An antibody against this site on a bacterial glycosyl transferase faced a problem of mixed chemistry. Aromatic and aliphatic side chains on the target's helices lay beside aspartates, asparagines and exposed backbone, so covering the nonpolar surface also meant finding partners for polar groups stripped of water. All structures and binding outcomes here were predicted, with no affinity measurement behind them.

The target sequence was: MKVKKYYRTQREVAAVINEIVDEYWVDNLTDEELEENIIMIYKNNQRKIIKNDDFTTILKQQCGKNRLTVVANIITN

The starting antibody Fv was: VH: QVQLVQSGAEVKKPGASVKVSCKASGYTFTDYRMHWVRQAPGQGLEWMGLIRPDFGTTKYNEKFKGKATMTSDTSASTAYMELSSLRSDDTAVYYCARERYLGGPGLDYWGQGTTVTVSS VL: DIVMTQSPSTLSASVGDRVTITCKASQSIGSMFAWYQQKPGKAPKLLISDASTLQSGVPSRFSGSGSGTEFTLTISSLQPDDFATYFCQQRLSNPYTFGQGTKLEIK

In silico complex, binder last:
Amino acid sequence: MKVKKYYRTQREVAAVINEIVDEYWVDNLTDEELEENIIMIYKNNQRKIIKNDDFTTILKQQCGKNRLTVVANIITN
Amino acid sequence: QVQLVQSGAEVKKPGASVKVSCKASGYTFTDYRMHWVRQAPGQGLEWMGLIRPDFGTTKYNEKFKGKATMTSDTSASTAYMELSSLRSDDTAVYYCARERYLGGPGLDYWGQGTTVTVSS
Amino acid sequence: DIVMTQSPSTLSASVGDRVTITCKASQSIGSMFAWYQQKPGKAPKLLISDASTLQSGVPSRFSGSGSGTEFTLTISSLQPDDFATYFCQQRLSNPYTFGQGTKLEIK
């Protein structure tokens, strides 16, 4: 799996978050790889992920509650 | 009829090692990851780690890294856990339990447990 | 580690009672949560997955609810077969921790 630093759209960010978290849940990523990839995506795509101190509507719709719980736990650390 | 049949009870002295087996039948072994969970006498359940049999990939609870080694033999549909440098506080029942790693509900079938007793 | 704290630790109840067992996570786990039942000398049995999905073969008097940090297991009318120890588990991230258990005893 190849993860870019920057994505053009919120839907692309949501898609890569879904892939990362799903690969973690099927044990294809370590804890460290999950954290590193999520932090990198967050730092380089903040406005596509967070609006008004909450996840964007697109991320909520596309990622779902459980995947965004994983993301939230990592980025609020 | 899914079954997980574990090896028999073990009595060991401190410093020894033990290898517990968990033989699976009634399902496709490589579609499920195998978890190991221990229960000390009179205590609750403690998650130790898991193995994906298809790639041999493991995840460990950090507490058990260096203590437990999880392996599998896909041709025998059998998962193994070896405990090294046994101490008296390793005395417990050790369970294997399966989980479908893609879309599964949790630990839906468990082995009968293997009692490991460590005494001097 | 995400700590799962069950309450009460022991619950005494009579056949026919409605009982509720609570599990609290030290941080949000969404709905990545399961309940297990264990009888003495036996392996645990999965009751509820994804916080509220009843497993096949589990009586409908069992139900689960909750999301985030607080989860409940409810038995609507307690039967003799239900006296056991109950464990919760978070399934969000490694280590996949269990609660300390709730022992349900005959009053």
């Amino acid at each position: 799996m190849k993860v870019k630093k920057y994505y053009r759209t919120q839907r692309e960010v949501a898609a890569v978050i879904n892939e990362i978290v799903d690969e973690y849940w099927v044990d294809n990523l370590t804890d460290e790889e999950l954290e590193e990839n999520i932090i990198m995506i967050y730092k380089n795509n903040q406005r596509k992920i967070i609006k008004n101190d909450d996840f964007t509507t697109i991320l909520k719709q596309q990622c779902g509650k459980n995947r965004l719980t994983v993301v939230a736990n990592i980025i609020t650390n | 009829q899914v079954q997980l049949v574990q090896s028999g009870a073990e009595v060991k002295k401190p410093g020894a090692s033990v290898k517990v087996s968990c033989k699976a039948s009634g399902y496709t072994f490589t579609d499920y990851r195998m978890h190991w969970v221990r229960q000390a006498p009179g205590q609750g359940l403690e998650w130790m780690g898991l193995i994906r049999p298809d790639f041999g990939t493991t995840k460990y609870n950090e507490k058990f890294k260096g203590k437990a080694t999880m392996t599998s033999d896909t041709s025998a549909s059998t998962a193994y856990m070896e405990l090294s440098s046994l101490r008296s506080d390793d005395t417990a029942v050790y369970y294997c339990a399966r989980e479908r790693y893609l879309g599964g509900p949790g630990l839906d079938y468990w082995g009968q447990g293997t009692t490991v007793t460590v005494s001097s | 580690d995400i700590v799962m704290t069950q309450s009460p630790s022991t619950l005494s109840a009579s056949v026919g009672d409605r009982v509720t067992i609570t599990c609290k996570a030290s941080q949000s786990i969404g709905s990545m949560f399961a309940w297990y039942q264990q009888k003495p000398g036996k392996a645990p049995k999965l009751l509820i997955s994804d916080a509220s999905t009843l497993q096949s073969g589990v009586p409908s008097r069992f139900s689960g609810s909750g999301s985030g940090t607080e989860f409940t297991l409810t038995i609507s009318s307690l039967q003799p077969d239900d006296f056991a120890t109950y464990f919760c588990q978070q399934r969000l991230s490694n280590p996949y921790t269990f609660g300390q258990g709730t022992k349900l005893e005959i009053k």

Antibody residues carry the prefix HC (heavy chain) or LC (light chain) and are numbered sequentially along each chain; target residues have no prefix. In the starting model, the HC engaged the stretch from Y24 to N28, while the LC met Y24, W25, D31 and helical residues between K65 and N73. Each mutant was compared with its parent, the best design up to that point.

LC M32F, in CDR-L1, was predicted to bind more weakly. The methionine had rested against W25 and N66, whereas the mutant could not be placed reliably. A rigid ring may have been unable to follow a surface that suited a flexible chain.

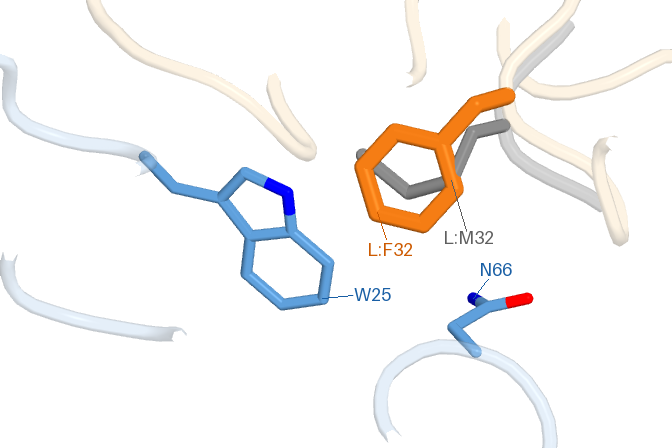
LC M32F is shown beside W25 and N66, with the old side chain gray, the new one orange and target residues blue. Only one of the repeated predictions is pictured each time, with dashes for its possible hydrogen bonds; the text follows the consensus of the predictions, so the two can differ.

The calculation also disfavored LC M32N, whose binding geometry was uncertain. Asparagine, being shorter and polar, presumably could not replace the nonpolar contact between methionine and the indole of W25.

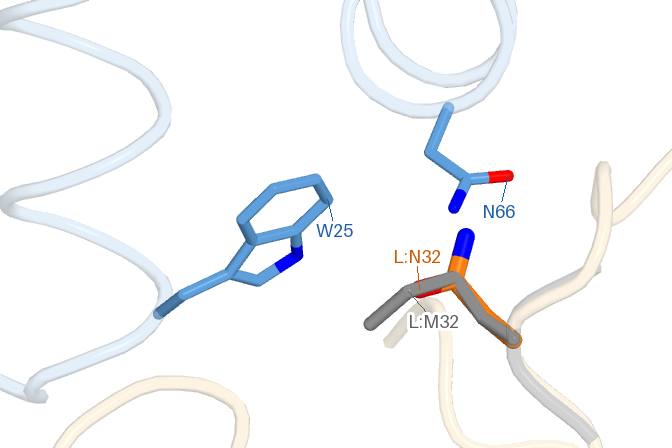
LC M32N is overlaid on the parent's pose near W25 and N66.

At the adjacent position, LC S31N came out behind in the prediction. The serine had hydrogen-bonded to N66 through both its backbone and its hydroxyl. No dependable pose emerged for the mutant, but its longer side chain may have set the amide at the wrong distance to replace the hydroxyl.

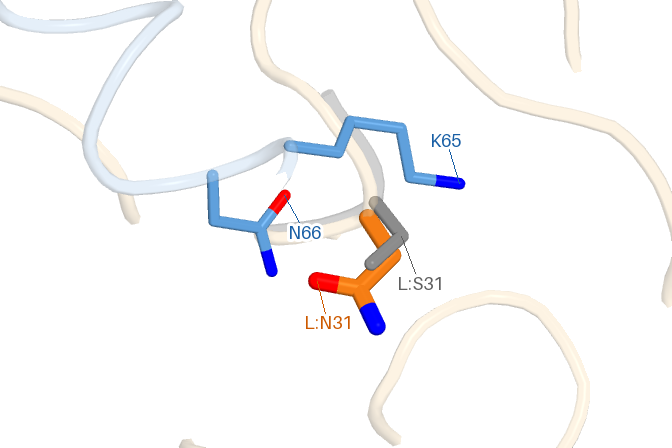
LC S31N is overlaid on the parent's pose near K65 and N66.

LC L92K, in CDR-L3, was computed to be unfavorable. The leucine had lain against T69 and V70 while its backbone hydrogen-bonded to W25. Lysine probably brought a charge onto a patch with nothing to neutralize it, although its contacts could not be assigned.

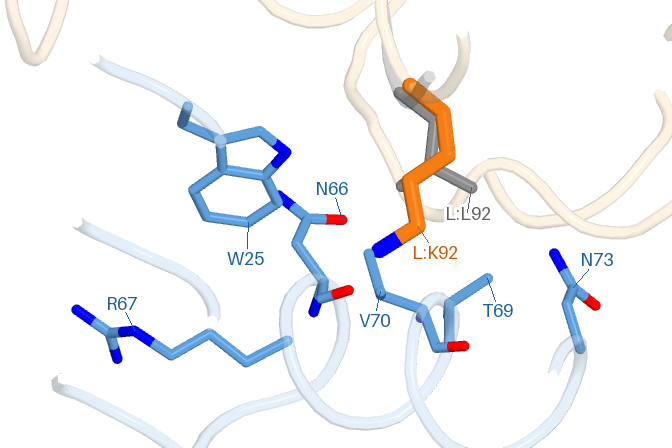
LC L92K is overlaid on the parent's pose near W25, T69 and V70.

LC N94R, also in CDR-L3, was predicted to bind much more tightly. The asparagine had made a hydrogen bond to D31 and another, through its backbone, to Y24. Arginine kept the latter, lay against Y24, hydrogen-bonded to the backbones of Y24 and L29, and formed salt bridges with both D27 and D31. Its long reach and positive guanidinium, with several hydrogen-bond donors, appeared well matched to this cluster of oxygens. HC K59 lost its salt bridge to D27 and its bond to the Y24 backbone, suggesting that the arginine had taken over those roles. This mutant became the parent.

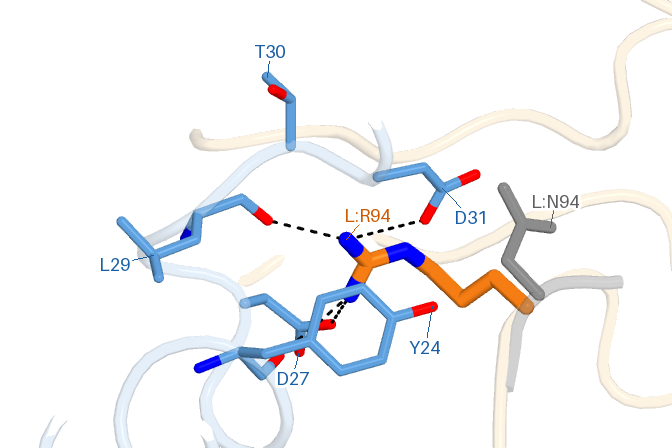
LC N94R is shown with Y24, D27, L29 and D31.

The predicted effect of LC S31R was strongly negative. It removed the hydroxyl that had bonded to N66 and left the binding mode unresolved. Arginine here faced a neutral amide, which likely offered little compensation for its charge and length.

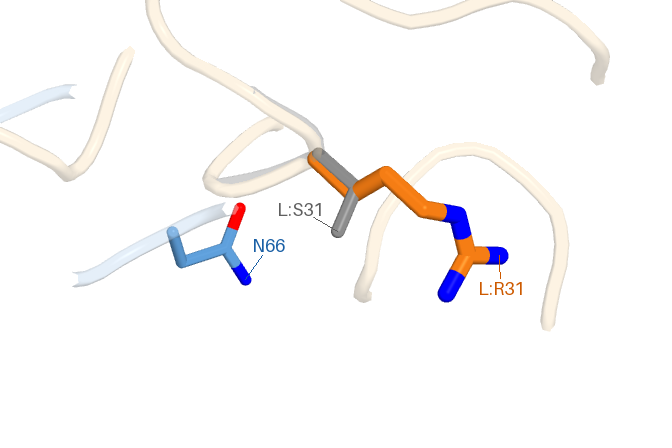
LC S31R is overlaid on the parent's pose beside N66.

LC M32Y came out far behind in the prediction, with no trustworthy arrangement to replace the methionine's packing against W25 and N66. As with phenylalanine, the ring's shape was a plausible cause, and an added hydroxyl did not rescue it.

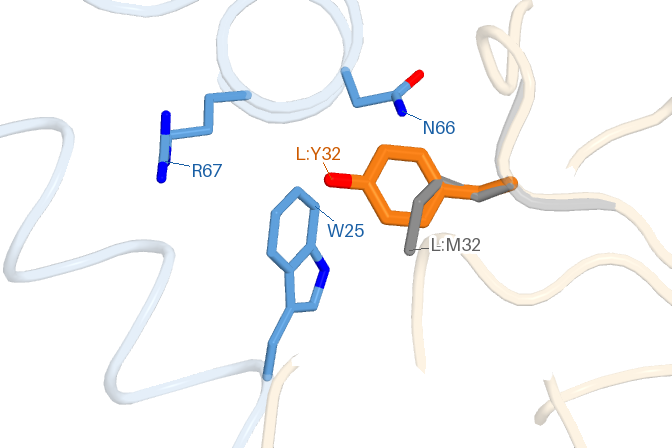
LC M32Y is overlaid on the parent's pose near W25, N66 and R67.

LC R94Y was heavily disfavored by the calculation. A neutral tyrosine could neither maintain the salt bridges to D27 and D31 nor supply the arginine's several donors. Although the mutant's pose was uncertain, the result suggested that size alone did not account for arginine's advantage.

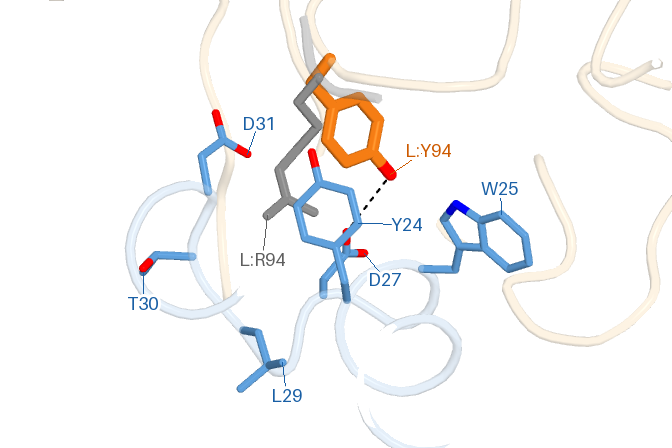
LC R94Y is shown with Y24, D27, L29 and D31.

LC L92K, now made in the parent carrying LC R94, was predicted to bind far more weakly. Removing the leucine that covered T69 and V70 again gave no reliable complex. The salt bridges two residues away apparently could not offset that loss.

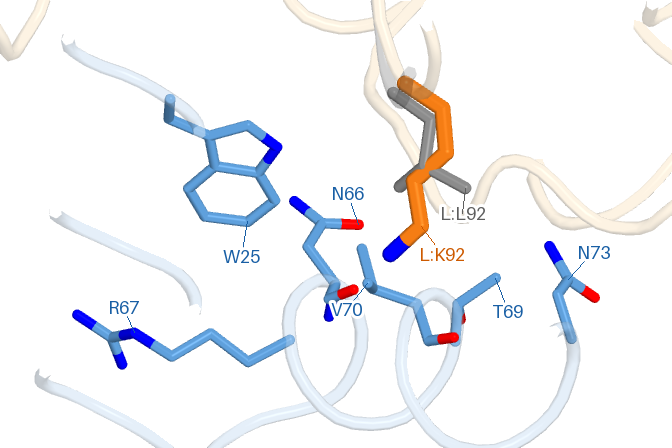
LC L92K is overlaid on this parent's pose near W25, T69 and V70.

LC L92F was computed to be highly unfavorable, and its placement remained in doubt. Since phenylalanine is nonpolar like leucine, the surface of T69 and V70 seemed to select for size and shape as well as hydrophobicity.

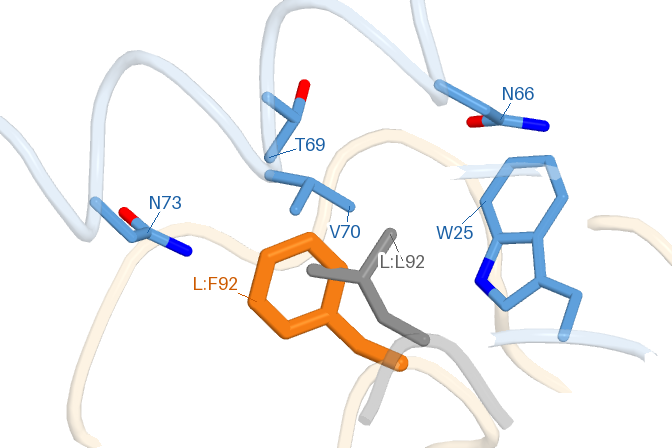
LC L92F is shown with W25, T69 and V70.

A large negative effect was likewise predicted for LC L92Y. Its contacts could not be established, but the flat ring may have fitted T69 and V70 less well than the branched leucine, perhaps also disturbing the backbone bond to W25.

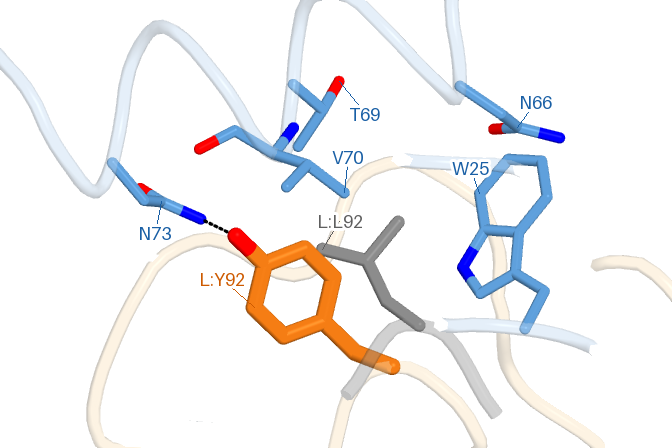
LC L92Y is shown with W25, T69 and V70.

LC S31Y was predicted to bind more weakly. Tyrosine retained the backbone hydrogen bond to N66 and leaned against that residue, but the serine's side-chain bond was gone. A bulky residue could thus be accommodated in the model, and loss of a well-placed hydroxyl seemed the likeliest cost shared by asparagine, arginine and tyrosine.

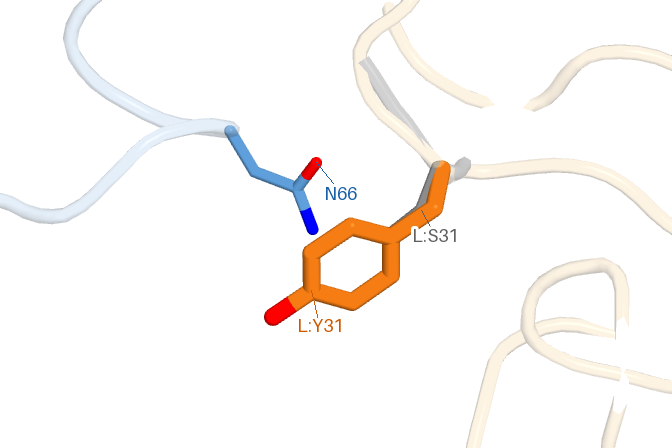
LC S31Y is shown beside N66.

LC F33L, in CDR-L1, came out ahead in the prediction and was carried forward. Neither residue made a persistent contact with the target, so the contacts did not explain the gain. This position usually points into the domain core, and leucine may have altered how the loop bearing LC S31 and LC M32 was supported.

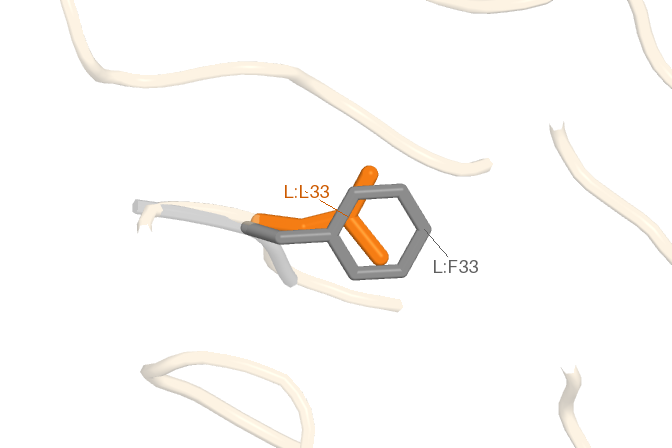
LC F33L is shown with no target residue close enough to be drawn.

The calculation strongly disfavored LC G30Y, in the same loop. The glycine had only grazed N66 and T69, and the mutant had no well-defined pose. There may have been no room for a ring so near the helix, or the loop may have needed backbone angles that glycine adopts most easily.

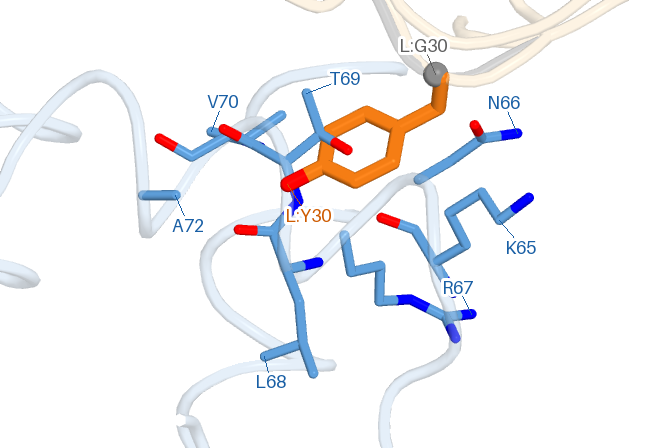
LC G30Y is overlaid on the parent's pose near K65, N66, T69 and A72.

LC M32D was predicted to bind much more weakly, and its geometry was unresolved. A carboxylate in place of the methionine against W25 and N66 would probably have lost water without gaining a compensating partner. Neither short polar residues nor aromatic ones had matched the flexible, nonpolar chain.

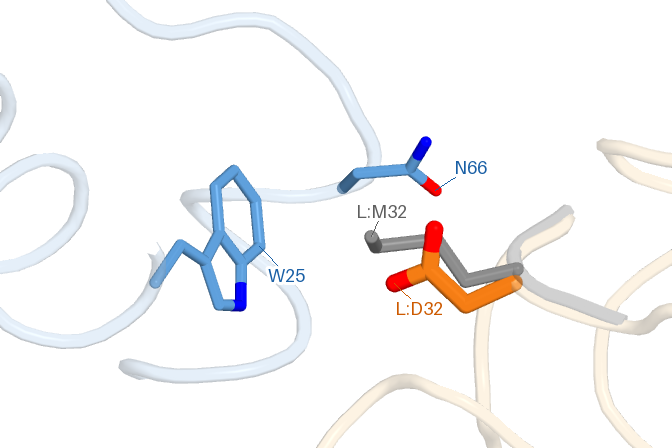
LC M32D is overlaid on the parent's pose near W25 and N66.

For LC S93L, in CDR-L3, the predicted effect was positive. Serine had packed only against Y24, whereas leucine reached both Y24 and V70. Spanning these side chains from separate target segments probably buried more nonpolar surface. The substitution joined LC N94R and LC F33L in the parent.

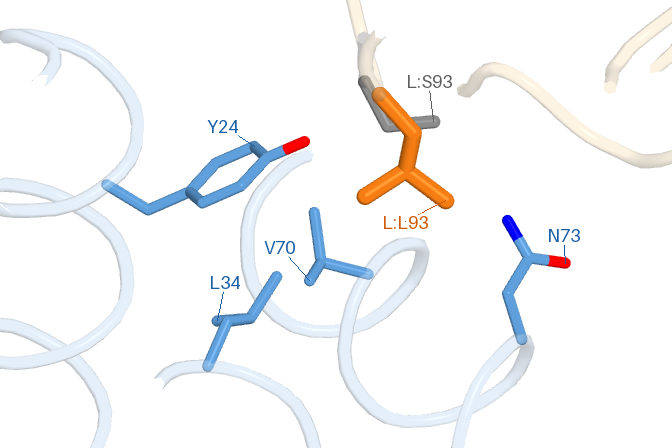
LC S93L is shown with Y24, L34, V70 and N73.

LC Q27N, in CDR-L1, left predicted binding essentially unchanged. The glutamine had only brushed N73; asparagine hydrogen-bonded to it, and LC L93 gained contact with N73 too. A bond at the edge of an interface may merely replace one to water, which could explain the lack of benefit. The parent was retained.

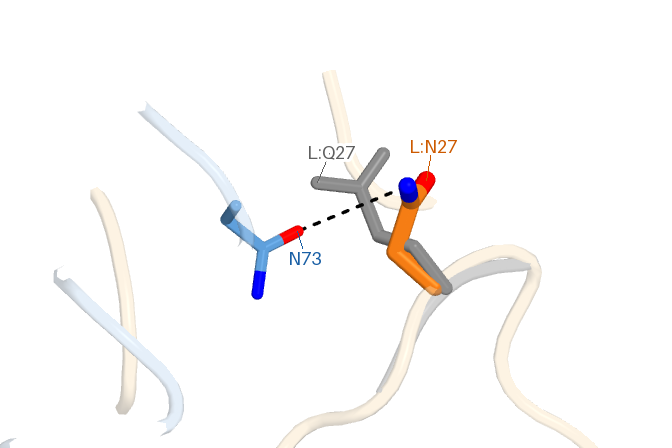
LC Q27N is shown beside N73.

HC R33I, in CDR-H1, was computed to be unfavorable. The arginine had formed a salt bridge with D27 and a hydrogen bond to the W25 backbone, while isoleucine made only glancing contact with V26 and D27. HC K59 gained a bond to the D27 backbone and contact with T30, but these apparently did not make up the loss.

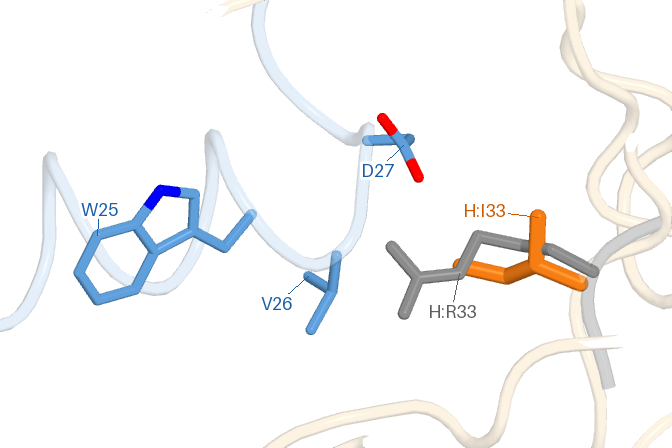
HC R33I is shown with W25, V26 and D27.

The best design overall combined LC F33L, LC S93L and LC N94R. Its interface was modelled with confidence, and it was predicted to bind far more tightly than the starting Fv.

Its sequence was: VH: QVQLVQSGAEVKKPGASVKVSCKASGYTFTDYRMHWVRQAPGQGLEWMGLIRPDFGTTKYNEKFKGKATMTSDTSASTAYMELSSLRSDDTAVYYCARERYLGGPGLDYWGQGTTVTVSS VL: DIVMTQSPSTLSASVGDRVTITCKASQSIGSMLAWYQQKPGKAPKLLISDASTLQSGVPSRFSGSGSGTEFTLTISSLQPDDFATYFCQQRLLRPYTFGQGTKLEIK

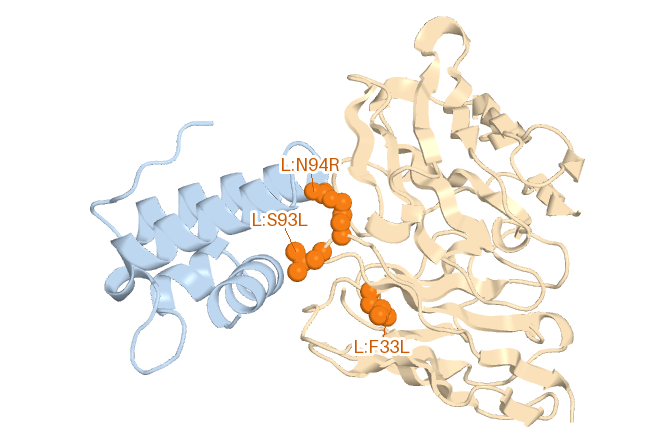
The final complex is shown with the target pale blue, the binder pale orange and side chains that differ from the start as orange spheres.

Taken together, the predictions favored positive charge where the target was acidic: arginine at LC 94 to engage D27, D31 and nearby backbone, and arginine at HC 33 to engage D27 and the W25 backbone. Over the nonpolar surface they favored nonaromatic hydrophobic side chains, with methionine at LC 32 against W25, leucine at LC 92 against T69 and V70, and leucine at LC 93 spanning Y24 and V70. Beside N66 they preferred small residues, glycine at LC 30 and a hydrogen-bonding serine at LC 31, and away from direct contact they preferred leucine to phenylalanine at LC 33. They disfavored the aromatic substitutions tried at LC 30, 31, 32, 92 and 94, polar or charged replacements at LC 32 and 92, longer side chains at LC 31, and the loss of either arginine that formed a salt bridge with D27.